# Fitting an antibody to the strands of a chagasin-domain protein

Let's begin with an arginine. It sits on a strand of our target, a proteinase inhibitor I42 chagasin domain-containing protein from Rhodocyclales, next to a strand bearing a pair of glutamates. Our binder is an antibody Fv, and both of its chains reach that arginine. Every structure and outcome here is a model's prediction, and none has been checked by experiment.

The target sequence: MPHQRLASDIGQTCRIALPSYPGSGATWYVDSAHAPIRITLEETLPEAGRLRAGSQVFALIGDIAGDYELRFVLKRAWHKEIRNSRRIVLQVRQATLGGGGH

The starting antibody: VH: QVQLLESGGKLVKPGGSLRLSCAASGFTFGNRSMIWIRQAPGKGLEWISYINSNGSSKIYADSLMGRFTISRDNAKNSLYLQMNSLRTEDTAVYYCAREFYVIIGEIVGGIKLGHWGQGTLVTVSS VL: DIVMTQSPLSLPVTPGEPASISCRSSQSLLYNNGNNLLEWYLQKPGQSPQLLIYLASNRDSGVPDRFSGSGSGTDFTLKISRVEAEDAGVYYCMQSYKYPYTFGGGTKVEIK

Here is the predicted structure of the unmutated complex.
Amino acid sequence: MPHQRLASDIGQTCRIALPSYPGSGATWYVDSAHAPIRITLEETLPEAGRLRAGSQVFALIGDIAGDYELRFVLKRAWHKEIRNSRRIVLQVRQATLGGGGH
Amino acid sequence: QVQLLESGGKLVKPGGSLRLSCAASGFTFGNRSMIWIRQAPGKGLEWISYINSNGSSKIYADSLMGRFTISRDNAKNSLYLQMNSLRTEDTAVYYCAREFYVIIGEIVGGIKLGHWGQGTLVTVSS
Amino acid sequence: DIVMTQSPLSLPVTPGEPASISCRSSQSLLYNNGNNLLEWYLQKPGQSPQLLIYLASNRDSGVPDRFSGSGSGTDFTLKISRVEAEDAGVYYCMQSYKYPYTFGGGTKVEIK
Repeated sequence: MPHQRLASDIGQTCRIALPSYPGSGATWYVDSAHAPIRITLEETLPEAGRLRAGSQVFALIGDIAGDYELRFVLKRAWHKEIRNSRRIVLQVRQATLGGGGH
Repeated sequence: QVQLLESGGKLVKPGGSLRLSCAASGFTFGNRSMIWIRQAPGKGLEWISYINSNGSSKIYADSLMGRFTISRDNAKNSLYLQMNSLRTEDTAVYYCAREFYVIIGEIVGGIKLGHWGQGTLVTVSS
Repeated sequence: DIVMTQSPLSLPVTPGEPASISCRSSQSLLYNNGNNLLEWYLQKPGQSPQLLIYLASNRDSGVPDRFSGSGSGTDFTLKISRVEAEDAGVYYCMQSYKYPYTFGGGTKVEIK
């Protein structure tokens, strides 16, 4: 099972692009508890020819510092069969204080 | 070819309301996130609102003080901005724009605002 | 909000001469993927803004190679190696690191 590690500041929009194949009828769903991470589908990008998958672009926004494990599954609506999955480890951190030096 | 055309800008009095439209063509509108940006006469650019592809996520600049609502009708390929309780400082040209994601594999490397409409002028004056 | 500061505010330039515009952010724009989330736009007189540079240094399609962007973190520069008459207008930097996206105050490039 592939996974990614991402880091973001509190409130920063962090984006992933999950490959999709519209002809299969399957789309990506969040399959894990994700509070306090806000997860929204931002765009669905079409396939570019036979060799390039389409994409579902998700925004991930964390308002509380911490490490979070998120799981996405590729499946058809109302079906239990999982065709693929992705694990995302998102580290939400305090923004680095910029020195306002004189 | 992508086209964005704003409309609905006019002269309104303070406290009034106005709805702006942005007609989109040349791409699958329902798959794309959209934004509004404004520019007061002789001033710089201000990002004001965002809406995702299906309208379930909306973000506003704090400067709007909750007075504006972004919405979309994907069947009509149209983006809207409902503006209420208008103030003289809302006088501006209003642009709609489309976000582009820089995607490499499963990584979104950044964004760019590659397509802007021509703008529609809203004047708020007594 | 991330404050974006441009300098100079006005830049008169003789055709054929170089131009340089500075943009500074109130916090680092360097994202966890190694990219600086900074864009440059040109607004020609009477027109809507057009994208020149994204990710601090990448020219958008069709942008002439006389335009170049550089910098990292909090300090960024747009350079025009040889200014042409069609380059006149107001240049804006914008950060896309987090919402709300914010623009610099603009630099008006005038051709002498």

Binder residues carry HC for heavy chain or LC for light chain, and unprefixed residues are the target's. Numbering is sequential along each chain, with no antibody scheme applied.

The arginine is R15, and the glutamates are E42 and E43. CDR-H1 and CDR-H2 follow the strand from L41 to L45, CDR-H3 crosses R15 toward A17 and P19, and the light chain lies near A7, D9 and Q12. We compare each candidate with the reference, the best design up to that point.

## HC S33N + HC Y50R + HC E99K

This triple variant should bind less tightly than the reference. In the reference, HC S33 hydrogen-bonds to E43, HC Y50 hydrogen-bonds to E42, and HC E99 grazes R15 and E43. Adding positive charge near glutamates sounds sensible, but it may also bring that charge near R15. The model cannot place the candidate reliably, and we cannot single out a swap to blame.

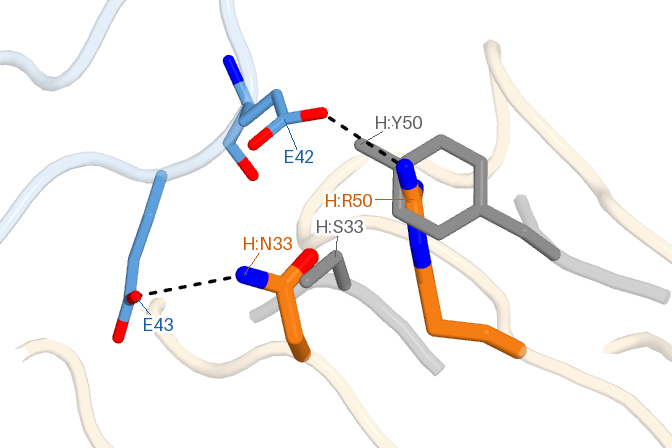
HC S33N and HC Y50R beside E42 and E43, with old side chains gray, new ones orange and target residues blue. Dashes in these pictures mark polar contacts in a single prediction; the text follows the consensus of the predictions, so the two can differ.

## HC I111R

We try HC I111R, and binding drops, per model. The CDR-H3 isoleucine only brushes R15, and the arginine version yields no trustworthy complex. Repulsion between the arginines is plausible, as is a disturbed loop.

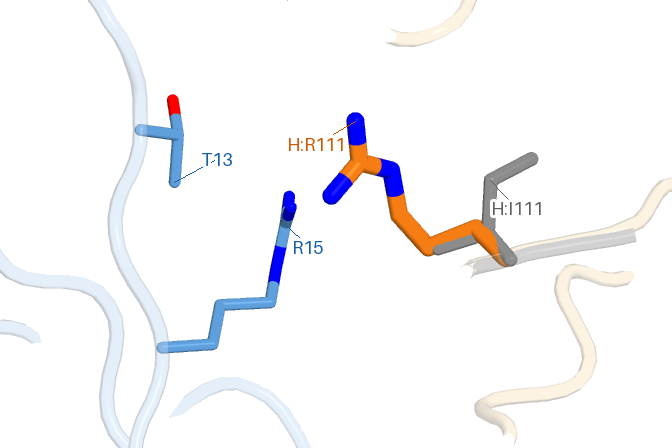
HC I111R with target T13 and R15.

## HC S53H

Under HC S53H, predicted binding is better. This CDR-H2 serine hydrogen-bonds to the backbone of E42 through both its side chain and its main chain. Histidine keeps the main-chain bond and lays its ring against L41, E42 and E43, while HC Y50 and HC N52 gain contact with E42. Covering the strand seems worth more than the serine hydroxyl. This candidate becomes the reference.

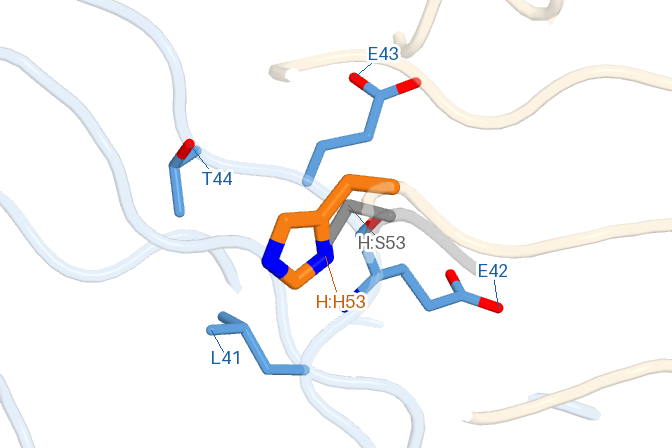
HC S53H along the target strand from L41 to T44.

## HC Y101S

The HC Y101S variant should bind far less tightly than the reference. Look at what this CDR-H3 tyrosine does: it rests against R15, E42, E43 and V57, and hydrogen-bonds to E42. Serine has a hydroxyl too, but is much too short to span those strands. With it, the model finds no dependable binding arrangement, which suggests the tyrosine is an anchor.

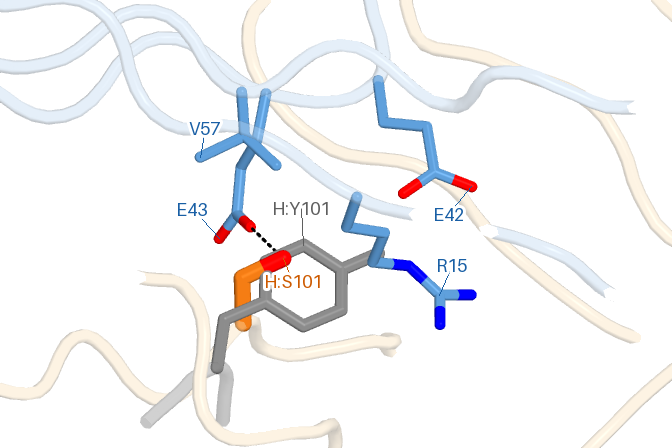
HC Y101S with target R15, E42, E43 and V57.

## HC H53F + HC V108W + LC N32L

With these swaps together, binding falls, per model. HC F53 keeps the histidine's contacts and adds T44. HC W108, in CDR-H3, still touches R15 but loses the valine's backbone bond to it and its contact with V57. LC L32, in CDR-L1, trades L6 and a hydrogen bond to A7 for contact with C14.

HC E106 also loses its backbone bond to A17. Perhaps tryptophan displaces CDR-H3, but this candidate cannot separate the causes.

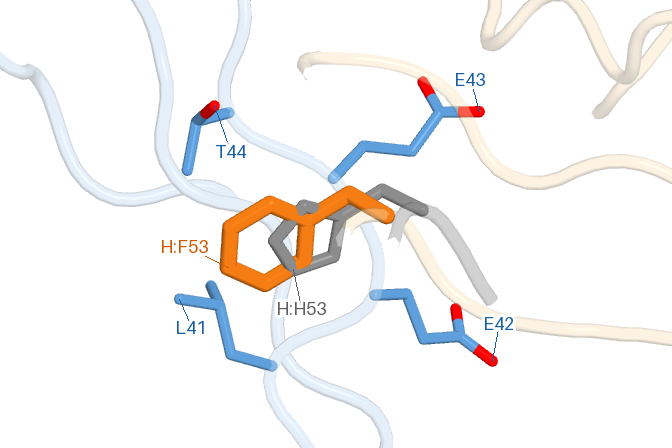
HC H53F with target L41, E42, E43 and T44.

## LC N32Y

Under LC N32Y, predicted binding is essentially unaffected. Asparagine touches L6 and A7 and hydrogen-bonds to the A7 backbone. Tyrosine gives up that bond and extends to C14. Meanwhile HC V108 gains I16 and A17 but loses its backbone bond to R15, and HC I107 leaves L6. Gains and losses appear to cancel, so we keep the reference.

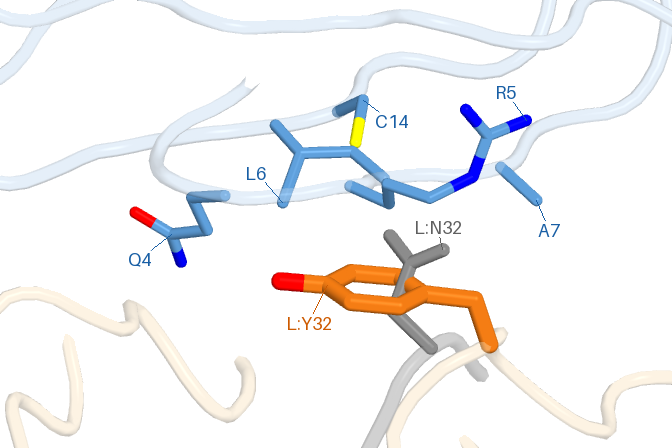
LC N32Y with target Q4 through A7 and C14.

## LC N32D

The LC N32D variant should hold the target less tightly than the reference. Aspartate forms a salt bridge with R93, but loses L6 and the bond to the A7 backbone. LC Y31 loses its bond to the R15 backbone as well. An exposed salt bridge may be poor compensation for putting a charge beside this nonpolar patch.

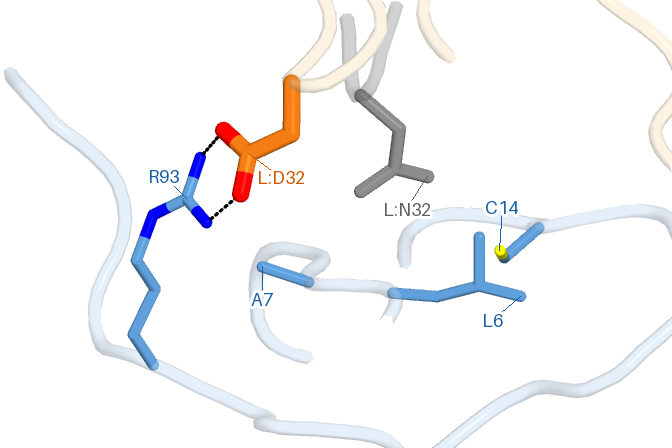
LC N32D with target L6, A7, C14 and R93.

## HC H53L

We try HC H53L, and binding rises, per model. Leucine covers L41, E42 and E43 just as histidine does, with the same backbone bond to E42. A few contacts elsewhere actually disappear, so the contacts don't explain the gain. Possibly a nonpolar side chain is cheaper to bury against L41 and the hydrocarbon stems of the glutamates. Leucine goes into the reference.

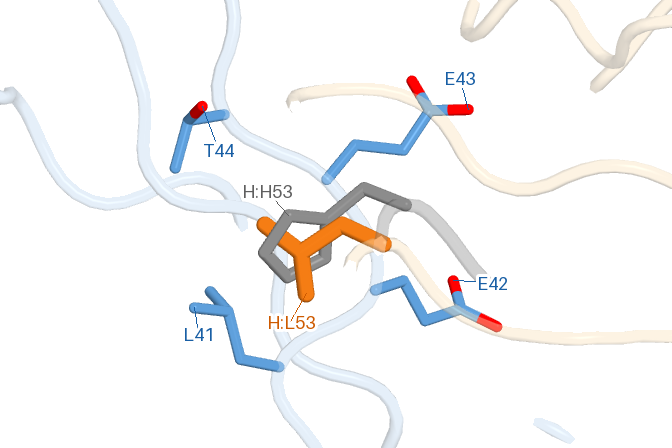
HC H53L beside target residues L41 to T44.

## HC V108Y

Under HC V108Y, predicted binding is worse. Valine touches R15 and pairs with its backbone. Tyrosine replaces that pairing with a different hydrogen bond to R15 and also touches I16. But HC E106 loses its hold on the A17 backbone and its close fit against R86, just as in the candidate carrying tryptophan here. A large ring seems to push CDR-H3 out of position.

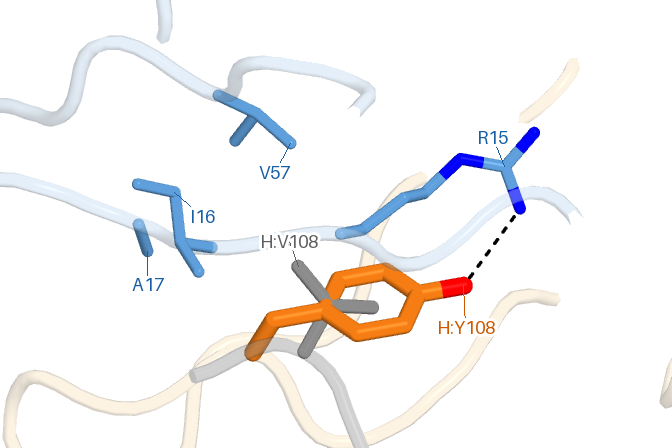
HC V108Y with target R15, I16, A17 and V57.

## HC I103V

The HC I103V variant should bind less tightly than the reference. Both side chains touch A17 from CDR-H3; elsewhere, HC Y101 gains contact with E42 and HC I107 leaves Q4. That explains little, though valine, a carbon shorter, may fill the space less well.

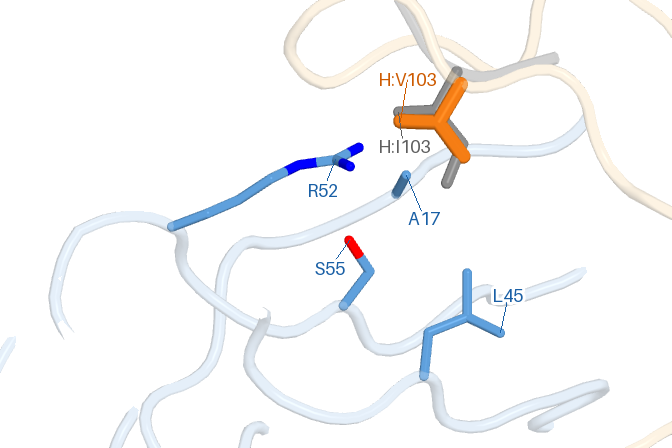
HC I103V with target A17, L45, R52 and S55.

## HC L53K

With HC L53K, binding drops sharply, per model. Leucine lies across L41, E42 and E43, whereas the lysine candidate has no reliably modelled complex. You might expect the glutamates to welcome lysine. My reading is that this position faces backbone and hydrocarbon, where a charge would shed water without finding a partner.

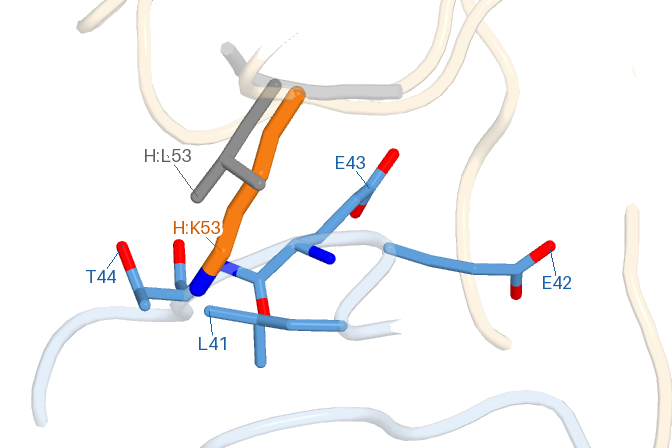
HC L53K, laid onto the earlier design's pose, with target L41 to T44.

## LC S28A

Under LC S28A, modelled binding is about the same. This CDR-L1 serine only skims T96 and G98, and alanine makes no lasting contact. LC Y97 gains a hydrogen bond to Q12, to no evident benefit. The position looks peripheral, and the serine stays.

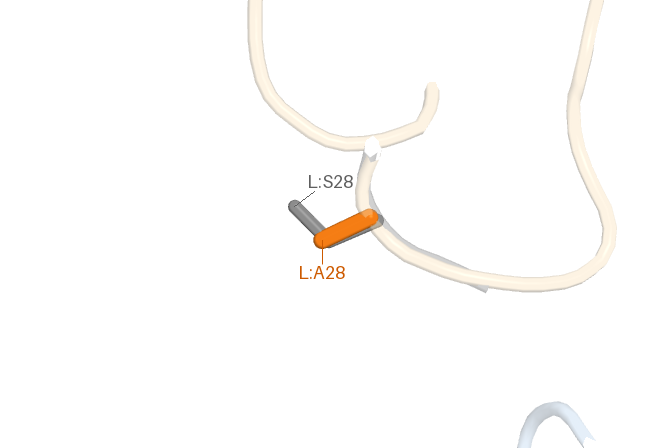
LC S28A, with no target residue near enough to draw.

## HC R32Q

The HC R32Q variant should bind far less tightly than the reference. This CDR-H1 arginine forms a salt bridge with E43 and lies against both E43 and L45. Glutamine, shorter and neutral, merely grazes the strand, and neighboring HC S33 loses its close fit against E43. Both charge and reach could matter.

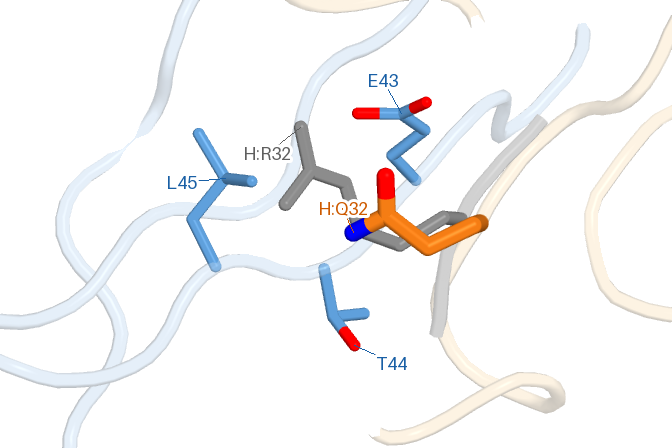
HC R32Q with target E43, T44 and L45.

## LC N32Y, with HC L53 in place

We try LC N32Y on the leucine-bearing reference, and binding rises, per model. Asparagine here meets only A7; tyrosine gives up the hydrogen bond but covers L6, A7 and C14. HC V108 again trades its R15 backbone bond for I16 and A17, and LC Y31 gains a bond to the R15 backbone.

Why a tie earlier and a gain now? This time the L6 contact is new, which may help, though the contacts don't settle it. We carry the tyrosine forward.

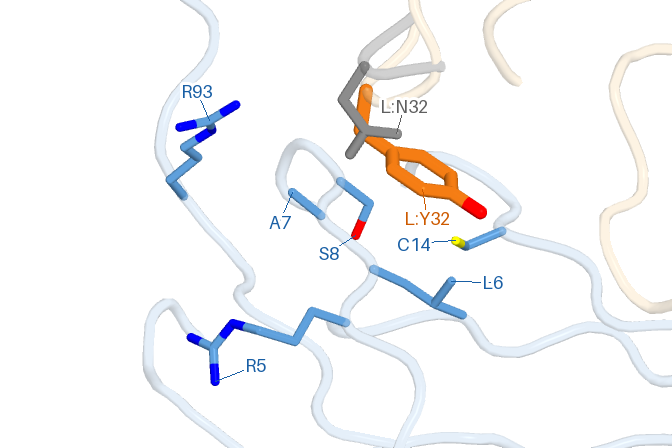
LC N32Y with target R5 through S8, C14 and R93.

## HC R32K

Under HC R32K, predicted binding is worse. Lysine keeps the positive charge and still touches E43, yet the salt bridge and the L45 contact both go. Charge alone seems insufficient; arginine's longer reach and broad, flat tip probably count too.

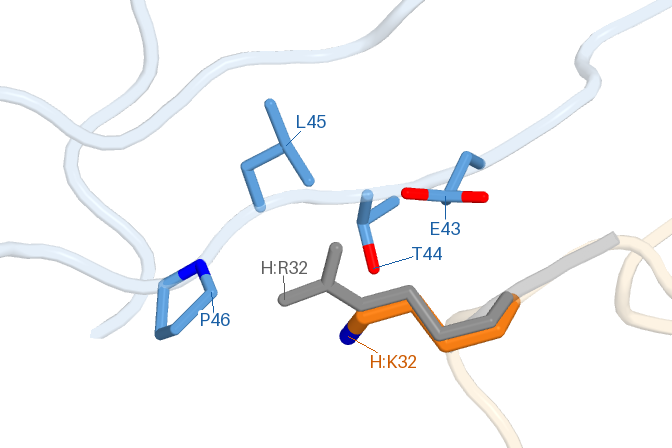
HC R32K with target E43 through P46.

## HC R32P

The HC R32P variant should bind less tightly than the reference. Proline touches E43, but offers no salt bridge and misses L45. Next door, HC S33 shifts its hydrogen bonds from E43 to the E42 backbone. That regrouping may cushion the loss, but it apparently cannot replace the arginine.

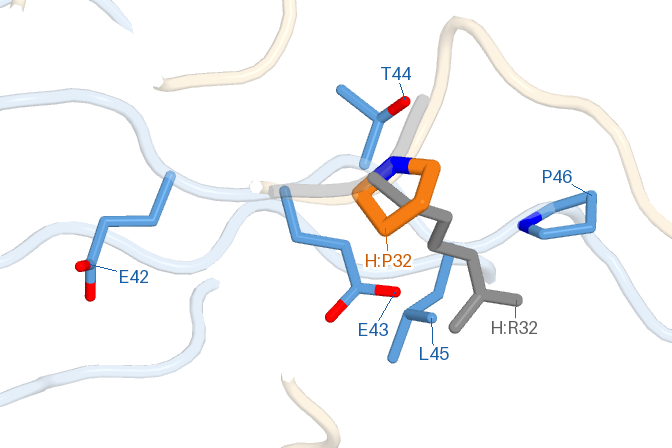
HC R32P with target E42 through P46.

## HC Y50K + LC Y31F + LC K98N

We try these together, and binding rises, per model. In CDR-H2, HC K50 turns the tyrosine's hydrogen bond to E42 into a salt bridge, although it sits near the like-charged R15. LC F31 keeps Q12 and C14 while losing the bond to the R15 backbone. LC N98, in CDR-L3, touches Q12 as lysine does.

Notice also that HC E99 now pairs with R15 and no longer crowds E42. These complementary charges could explain the gain, and the earlier candidate with HC Y50R lacks that glutamate. No swap is isolated, however, and all three enter the reference.

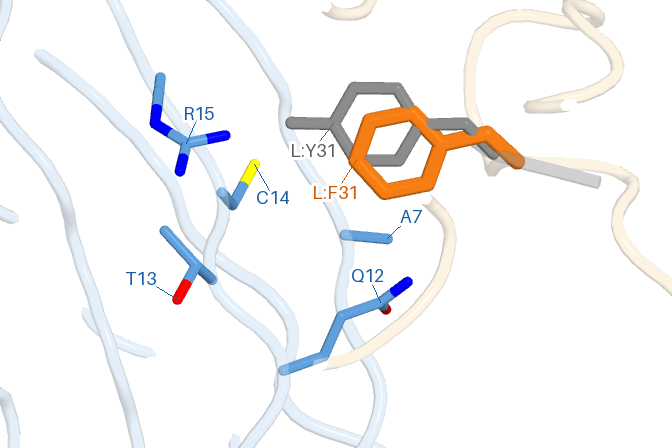
LC Y31F with target A7 and Q12 through R15.

## HC N31L

Under HC N31L, predicted binding holds about level. This CDR-H1 asparagine hydrogen-bonds to T44 through main chain and side chain. Leucine keeps the main-chain bond and exchanges the other for contact with P46. The trade looks even, so the asparagine stays.

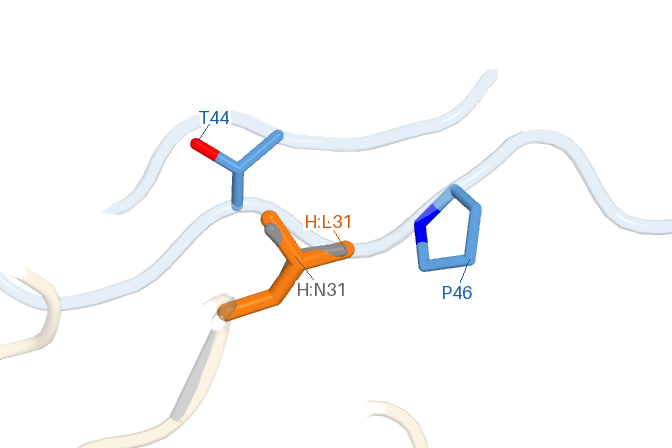
HC N31L with target T44 and P46.

## The resulting design

The best design overall carries HC Y50K + HC S53L + LC Y31F + LC N32Y + LC K98N. It is predicted to bind far better than the starting antibody, with a confidently modelled interface.

Its sequence: VH: QVQLLESGGKLVKPGGSLRLSCAASGFTFGNRSMIWIRQAPGKGLEWISKINLNGSSKIYADSLMGRFTISRDNAKNSLYLQMNSLRTEDTAVYYCAREFYVIIGEIVGGIKLGHWGQGTLVTVSS VL: DIVMTQSPLSLPVTPGEPASISCRSSQSLLFYNGNNLLEWYLQKPGQSPQLLIYLASNRDSGVPDRFSGSGSGTDFTLKISRVEAEDAGVYYCMQSYNYPYTFGGGTKVEIK

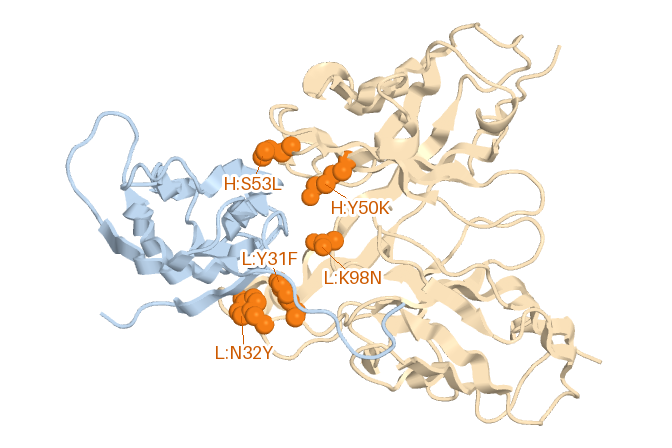
The whole final complex, with the target pale blue, the binder pale orange and side chains that differ from the start as orange spheres.

## What this target wants from a binder

Along the strand from L41 to L45, the predictions favor backbone hydrogen bonds from HC N31, HC S33 and HC L53, with well-fitted side chains above them. HC position 53 does best with nonpolar leucine. HC position 32 prefers arginine, spanning E43 and L45, even though its salt bridge is absent from the final model.

At the center, they favor tyrosine at HC position 101, bridging R15 and the glutamates. HC K50 facing E42 and HC E99 facing R15 suit the charges, with the caveat that the lysine comes as part of a group. Further along, keep isoleucine at HC position 103 and compact valine at 108, with HC E106 meeting A17 and R86. Over L6, A7 and C14, tyrosine at LC position 32 ties or improves on asparagine, depending on the background.

The predictions argue against lysine at HC position 53, arginine at HC position 111, aspartate at LC position 32, large rings at HC position 108, and shortening the side chains at HC positions 32, 101 and 103. For all its charged residues, this surface appears to reward a charge only where the side chain also fits.